# Shaping a minibinder against a Photorhabdus PAAR protein

The starting design is a 65-residue minibinder that rests a helix and a β-strand against loops of a PAAR domain-containing protein from Photorhabdus.

Target sequence: MRSVVEGKKIILKGDTTTTGGDVLNGSGLVNQQRSVACKGDPVFCPACKQTGAIAEGSHLFNIQGIPVALEGHIVNCGCSTGACRLKVRP

Starting design: QQQQEFQQIFQQIVQSFFRQNGRGRYRMSVDSRGRRYYVELESRRSRRRLIISFRDDTLYIRLVN

Here is the predicted structure of the unmutated complex.
């Protein structure tokens, strides 16, 4: 089962976004056999056709000093700020 | 394998907490069969407390205070 930080599930490689995008990579740390994504990790956004980056991370959980991304965190891409947010893919 | 994943996640959370909040103490309680456990981290400097619980094959992490 994936870990939950302050009521929000962590984001893993292959998770989606509200605009239909995909988290492309994560760290070397693994949960459910998938890499854990952190702030700054790449996300493809099909709505604006750009590879953006995760803009937020947990204040409680980081990997080598880089905050771990949680569901609902913003992705910086070509869309309006806040329009592209991380979602959990089962 | 899944136990190794949780151990690594647990270690990162503990390291993150004490790095940000300074040293403190922890308290752990485990049910008699080891299927649930509860860890409380407390920083003496910041007085913040972090609760890590494991149940139903899921780690839950929350900050108190």
């Amino acid at each position: 089962m994936r870990s939950v930080v302050e009521g929000k599930k962590i984001i893993l490689k292959g998770d989606t976004t509200t605009t239909g995008g995909d988290v492309l990579n994560g760290s070397g740390l693994v949960n459910q056999q998938r890499s854990v994504a952190c702030k700054g990790d790449p996300v493809f956004c099909p709505a604006c056709k750009q590879t953006g980056a995760i803009a937020e991370g947990s204040h409680l959980f980081n990997i080598q000093g880089i905050p771990v991304a949680l569901e609902g965190h913003i992705v910086n891409c070509g869309c309006s700020t806040g329009a592209c947010r991380l979602k959990v893919r089962p | 394998q899944q136990q190794q994943e949780f151990q690594q996640i647990f270690q990162q959370i503990v390291q993150s907490f004490f790095r940000q909040n300074g040293r403190g103490r922890y308290r752990m309680s485990v049910d008699s069969r080891g299927r649930r456990y509860y860890v409380e981290l407390e920083s003496r400097r910041s007085r913040r407390r972090l609760i890590i619980s494991f149940r139903d094959d899921t780690l839950y992490i929350r900050l108190v205070n």

All structures and outcomes here are computed predictions, with no binding measured.

Along the binder's first helix, Glu5, Gln8 and Ile9 meet the target loop from Leu29 to Gln33. Ile9, Gln12 and Ile13 gather around target Phe61, while Ser16 and Gln20 hydrogen-bond to the nearby target backbone. The binder's fourth strand pairs with the target's N-terminal segment through Leu59 and Ile61, and its Leu50 and Leu63 lean on target Leu60.

Each candidate is made from the current lead, the best design so far, and compared with it. Target residues are labelled as such; all others belong to the binder.

## The pairing strand and the helix face

The first candidate is E5K/I61F/R62M. Glu5 lies against target Val30 and Asn31 and hydrogen-bonds to the backbone of target Gln32 and Gln33. Ile61 pairs with target Val4 and Glu6 and touches target Val5, while Arg62 only grazes target Glu6 and Leu60. The candidate ranks worse and is dropped. It has no reliable placement on the target. Charge reversal at position 5 or crowding at 61 could be responsible, but the effects cannot be separated.

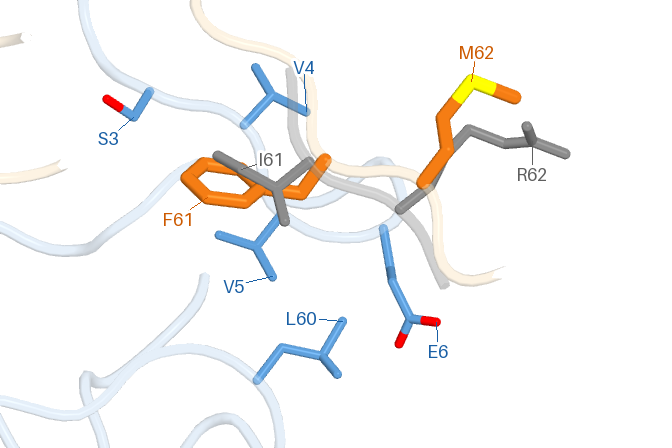
I61F/R62M overlaid on the earlier pose near target Ser3 to Glu6 and Leu60, with old side chains gray, new ones orange and target residues blue. Here and below, any dashes link polar atoms that lie close in one sampled model; the text counts only contacts that most of the models share.

I13V shortens a helix residue that touches target Phe61. Predicted affinity is essentially unchanged, and the current lead keeps Ile13. Valine still reaches the ring, suggesting that isoleucine's extra carbon adds little.

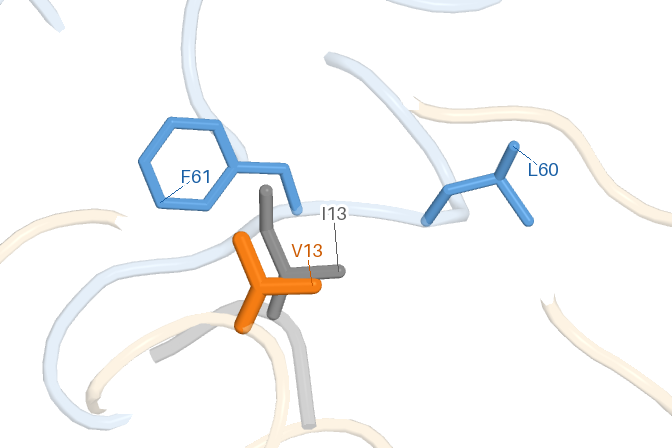
I13V beside target Leu60 and Phe61.

S16T adds a methyl group to Ser16, which hydrogen-bonds to the backbone of target Asn62. The mutation is expected to enhance affinity greatly and is carried forward. Thr16 keeps the bond and also nestles against target Leu60, Phe61 and Asn62. The methyl probably fills space that serine leaves empty, adding packing without sacrificing the hydroxyl.

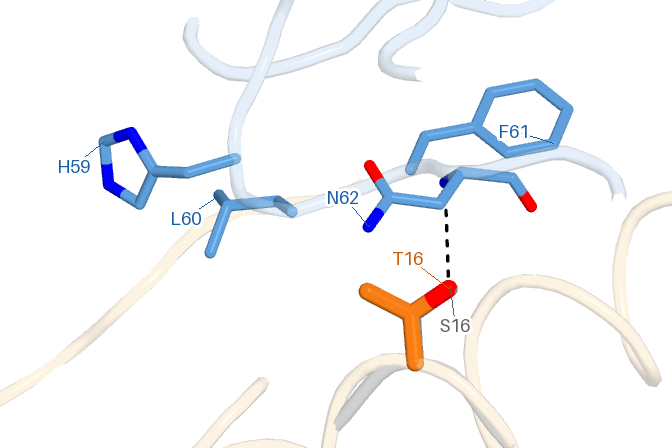
S16T with target His59, Leu60, Phe61 and Asn62.

F6N replaces a ring that only brushes target Met1, Ser3 and Asn31. The predicted effect is positive, making this the current lead. Asn6 itself hardly engages the target, but Gln2 gains hydrogen bonds to target Gln32 and the backbone of target Met1, and Ile9 takes over from Gln12 against target Leu29. Removing the bulky ring may let the start of the helix settle differently.

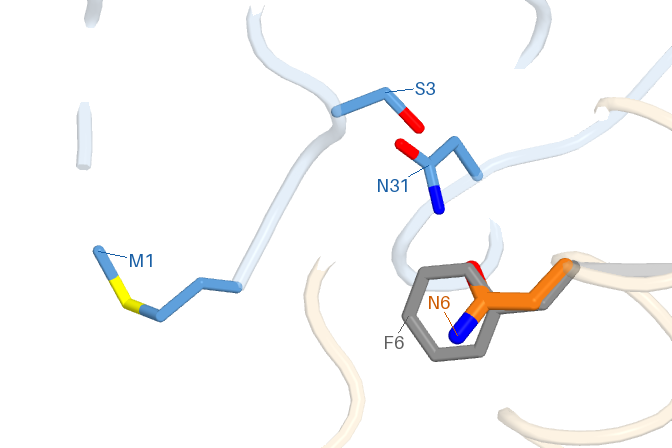
F6N near target Met1, Ser3 and Asn31.

L63H alters a strand residue that rests on target Leu60 and hydrogen-bonds through its backbone to target Glu6. The candidate ranks about level and is not adopted. His63 keeps the backbone bond and exchanges the leucine contact for packing and another hydrogen bond with target Glu6, apparently an even trade.

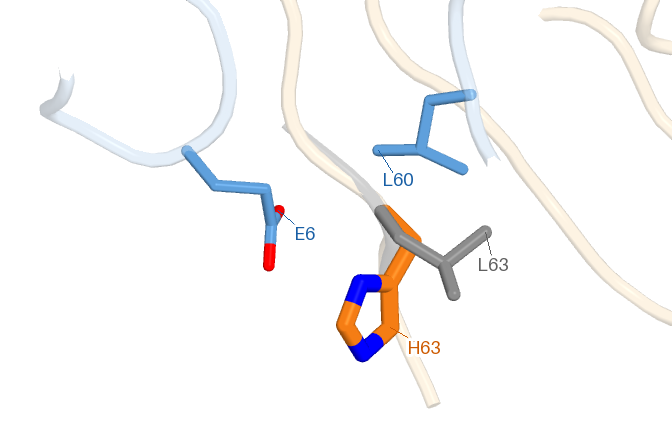
L63H with target Glu6 and Leu60.

Q2K/T16K/D57L/Y60F spans both parts of the interface. Gln2 hydrogen-bonds to target Met1 and Gln32, Thr16 sits against target Leu60 and Asn62, Asp57 skims target Met1, and Tyr60 covers target Val4. The predicted effect is strongly negative, and no dependable pose emerges. Lysine may fit poorly where the compact threonine sits, though the other mutations could contribute.

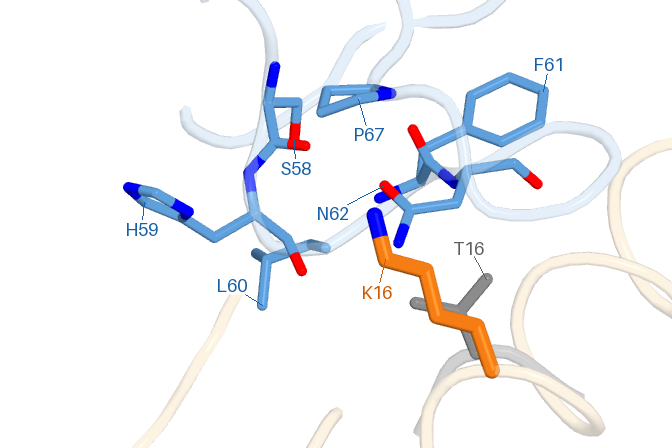
T16K superimposed on the earlier pose, with target Ser58 to Asn62 and Pro67.

I9T/L59S/I61H makes three hydrophobic residues polar. Ile9 contacts target Leu29, Asn31 and Phe61, while Leu59 and Ile61 pair with the target backbone at Val4, and Ile61 also at target Glu6. This candidate ranks far worse, its position on the target uncertain. Backbone pairing often relies on neighboring nonpolar side chains to exclude water, and that support may be lost here.

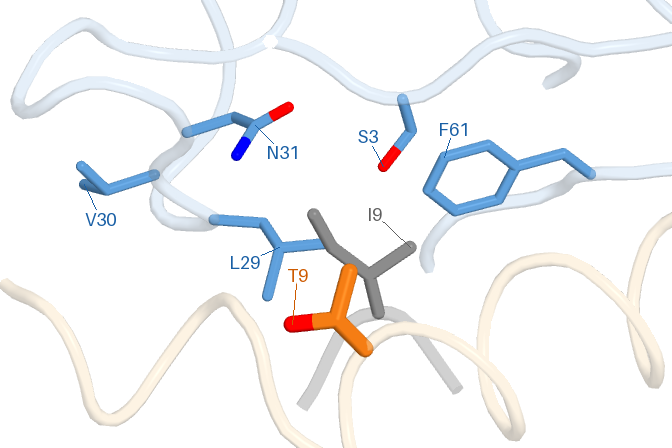
I9T placed on the earlier pose near target Leu29, Asn31 and Phe61.

In Q2H/I9Y/Q12L, the mutations fall on Gln2, bonded to target Met1 and Gln32, and on Ile9 and Gln12, both against target Phe61. Together they are expected to reduce affinity sharply. The modelled arrangement is too uncertain to yield contacts, but one possibility is that tyrosine is too large for the space between the target loops.

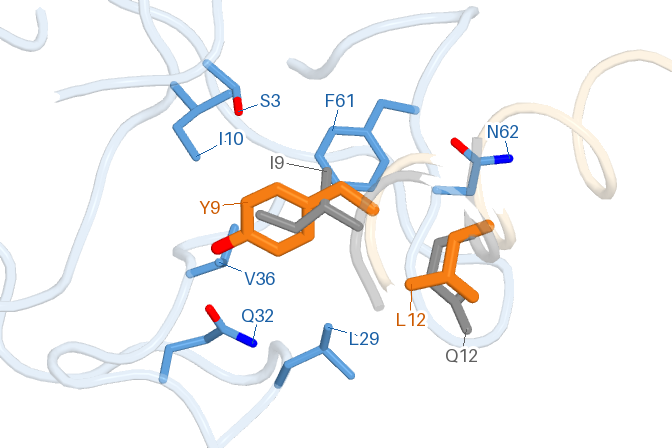
I9Y/Q12L with nearby target residues including Leu29, Gln32, Phe61 and Asn62.

## Around the edge of the contact surface

F10A/F18R/V64A changes three hydrophobic residues that make no lasting contact with the target. The candidate ranks better and becomes the current lead. The new side chains also stay clear of the target, yet Gln1 gains a hydrogen bond to target Gln33, Asp57 pairs with the backbone of target Met1, and Gln12 replaces Ile9 against target Leu29. Gln2 loses its bond to target Gln32, and Leu50 its contact with target Leu60. An indirect adjustment of the binder seems likely, with no single mutation to credit.

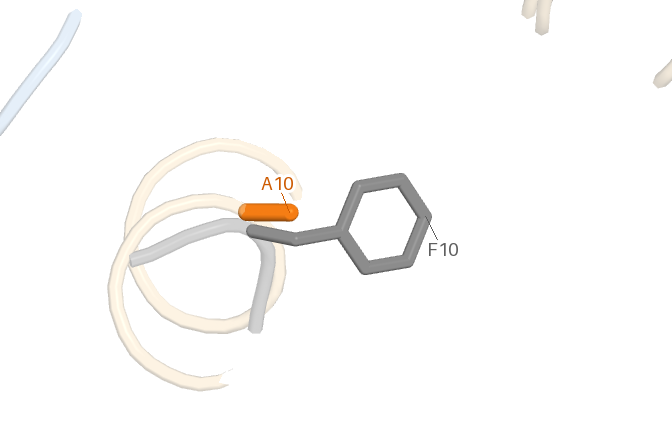
F10A, with no target residue close enough to draw.

R23P puts proline in place of a loop arginine that has no steady target partner. The predicted effect is negative, so Arg23 stays. Pro23 makes no stable contact either, but Gln8 leaves target Leu29 and Asp57 loses its bond to target Met1. Proline's restricted backbone may alter how the helix and sheet sit together.

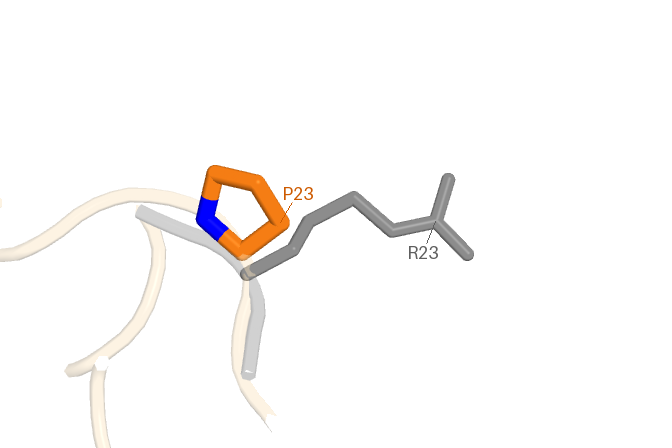
R23P in its binder loop, with no target residue in range.

## The helix tip and the target's Val30 to Gln33 loop

Q2M/E5T/I13M/D57I changes Glu5, which holds this target loop, and Ile13, which touches target Phe61. Gln2 grazes target Met1, and Asp57 bonds to that residue's backbone. A large reduction in affinity is predicted, without a trustworthy pose. Threonine may be too short to make the bonds of Glu5, although any of the four mutations could matter.

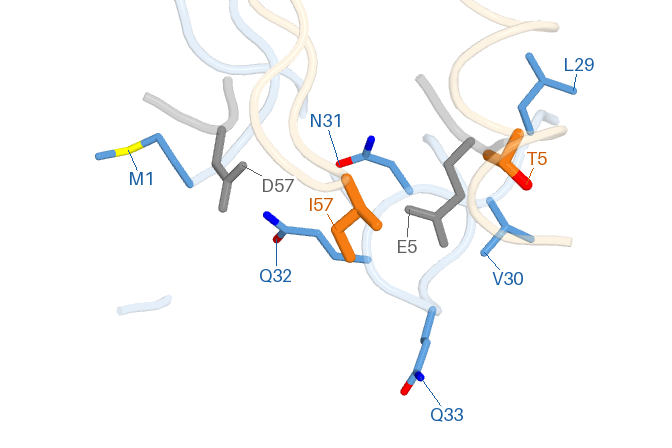
E5T/D57I with target Met1 and Leu29 to Gln33.

E5R changes only Glu5, with its packing against target Val30 and Asn31 and its bonds to the backbone of target Gln32 and Gln33. It ranks far worse, and the binder can no longer be placed reliably. A carboxylate accepts hydrogen bonds from backbone NH groups, whereas arginine's side chain is a donor. That mismatch is a likely cause, and fits the earlier candidate carrying lysine here.

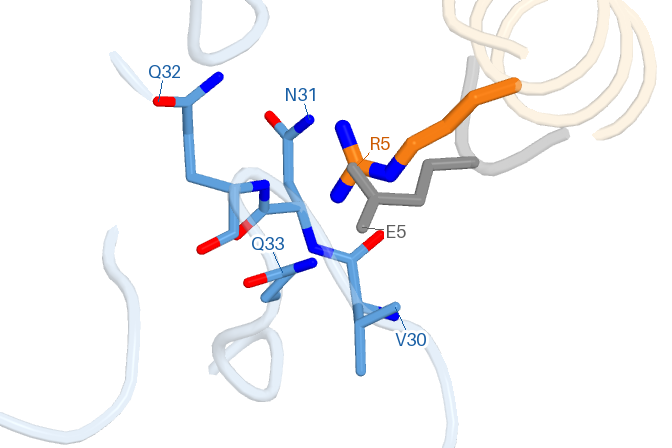
E5R overlaid on the earlier pose beside target Val30 to Gln33.

## Target Leu60, Phe61 and the adjoining strand pair

Q1S/I13A/R44Y/L63E alters Gln1, bonded to target Gln33; Ile13, against target Phe61; Arg44, with no steady contact; and Leu63, which meets target Glu6 and Leu60. The combination is expected to enhance affinity, and all four mutations enter the current lead.

Ser1 lets go of the target, Ala13 still touches target Phe61, and Glu63 keeps target Leu60 but loses the bond to target Glu6. Gln12 gains a hydrogen bond to the backbone of target Asn62 and packing with target Ile63. Thr16 shifts from target Leu60 to Phe61, and Gln8 releases target Leu29. Alanine may let the helix lie closer, but its contribution is not isolated.

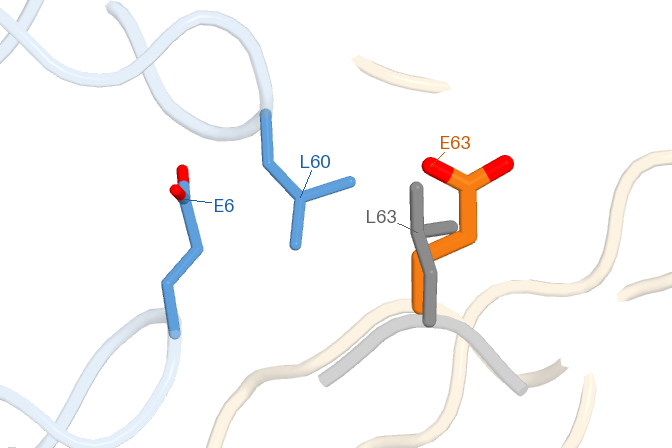
L63E beside target Glu6 and Leu60.

I9V/L59A/Y60E trims Ile9, which bridges target Leu29, Asn31 and Phe61, and changes Leu59 and Tyr60, which both meet target Val4. The predicted effect is large and negative. Val9 retains only target Phe61, and Glu60 scarcely reaches target Val4, though Ala59 preserves the backbone pairing. Gln12 loses target Leu29, Asn62 and Ile63. Thinner hydrophobic packing probably outweighs the contacts gained by Gln2, Gln8 and Thr16.

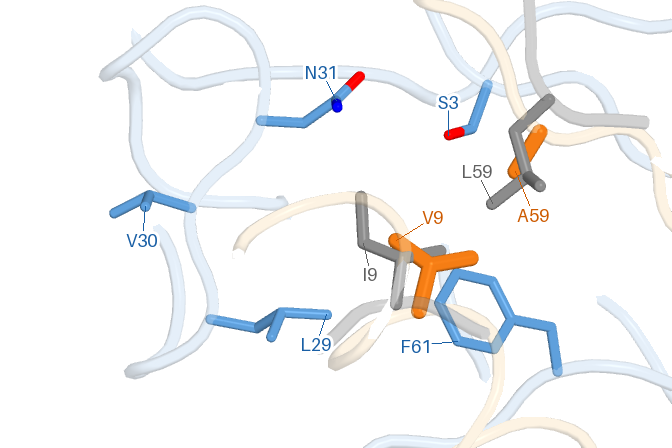
I9V/L59A with target Ser3, Leu29 to Asn31 and Phe61.

E5R/L59A/I61W combines a mutation at Glu5, on the target's Val30 to Gln33 loop, with two in the strand paired to target Val4 and Glu6. Ile61 also lies against target Val5 and Leu60. The candidate ranks far below the current lead and finds no convincing pose. Since E5R alone was very unfavorable in an earlier lead, this says little about tryptophan at 61.

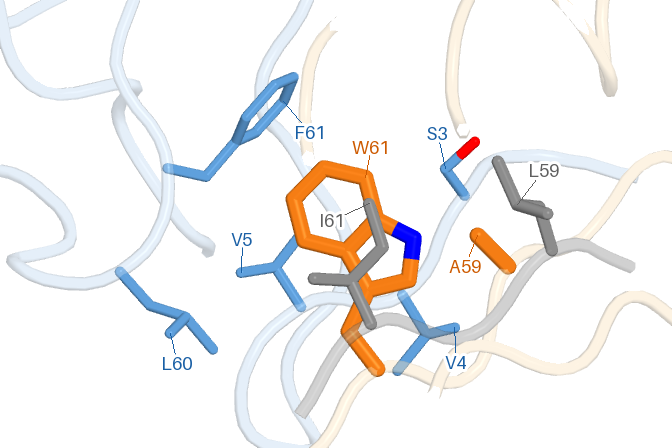
I61W/L59A set onto the earlier pose near target Ser3 to Val5, Leu60 and Phe61.

S32P introduces proline at a loop serine with no persistent target contact. The predicted effect is neutral, and Ser32 is retained. Pro32 likewise stays off the target, and this site appears to accommodate proline more easily than position 23.

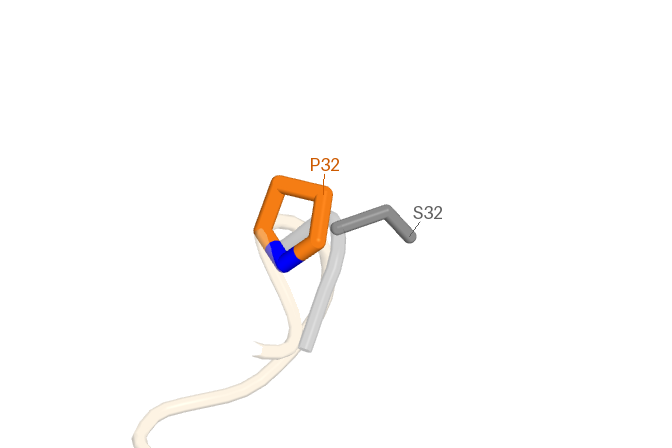
S32P, with no target residue near enough to show.

A13L enlarges the alanine facing target Phe61. It is expected to reduce affinity substantially. Leu13 still touches the ring, but Thr16 loses it, Gln20 loses its bond to target His59, and Ile61 parts from target Leu60. New contacts with target Met1, Ser3 and Asn31 suggest that the binder shifts. Size alone is an incomplete explanation, because isoleucine and valine ranked alike earlier; leucine's different branching, or the surroundings in this lead, may matter.

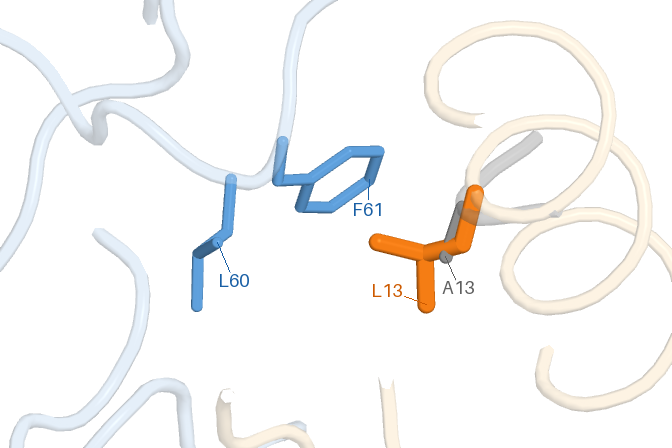
A13L beside target Leu60 and Phe61.

A13W/R19Y/Q20L/L59Q changes Ala13, against target Phe61, and Arg19, which brushes target Gln64 and Gly65. Gln20 and Leu59 bond to the target backbone at His59 and Val4, respectively. This candidate ranks far worse, with no well-defined pose. Tryptophan may crowd the target's ring, and leucine cannot make glutamine's side-chain hydrogen bond, but neither explanation is tested alone.

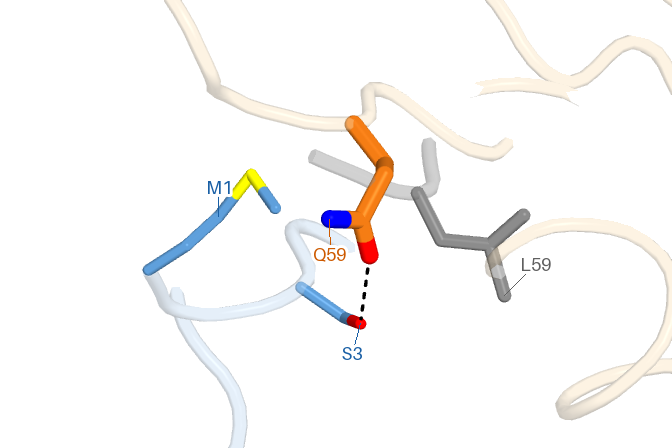
L59Q near target Met1 and Ser3.

## The interface as a whole

The best design carries Q1S/F6N/F10A/I13A/S16T/F18R/R44Y/L63E/V64A. It ranks far better than the start, and its interface is predicted with confidence.

Final design: SQQQENQQIAQQAVQTFRRQNGRGRYRMSVDSRGRRYYVELESYRSRRRLIISFRDDTLYIREAN

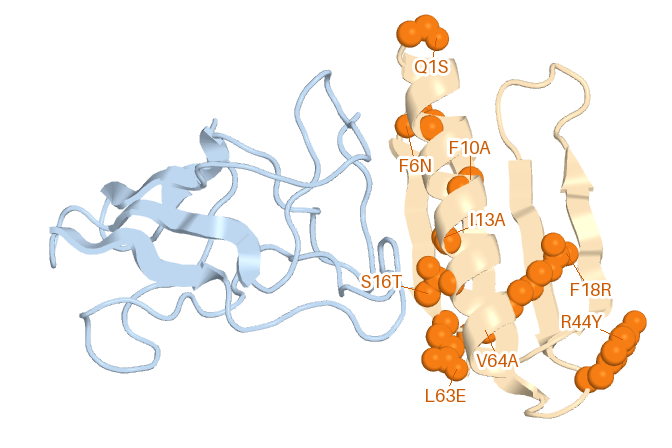
The final complex, with the target pale blue, the binder pale orange and side chains that differ from the start as orange spheres.

The predictions favor a helix that surrounds target Phe61 and hydrogen-bonds to the loop backbones on either side. The clearest preferences, each backed by a single mutation, are glutamate over arginine at 5, facing target Gln32 and Gln33; threonine over serine at 16, against target Phe61 and Asn62; and alanine over leucine at 13. Isoleucine at 9 bridges the two target loops, and glutamines at 12 and 20 bond to the target backbone, although these positions were varied only in combinations.

On the strand, the favored design pairs positions 59 and 61 with target Val4 and Glu6, supported by aromatic Tyr60 and aliphatic Ile61. Leu50, Ile61 and Glu63 cover target Leu60, and position 63 tolerates polar side chains. Candidates that shed bulky hydrophobic residues with little target contact also rank better.

The predictions argue against a positive charge at 5, leucine at 13 and proline at 23. More tentatively, they disfavor lysine at 16 and replacing the isoleucines at 9 and 61 with polar or aromatic residues.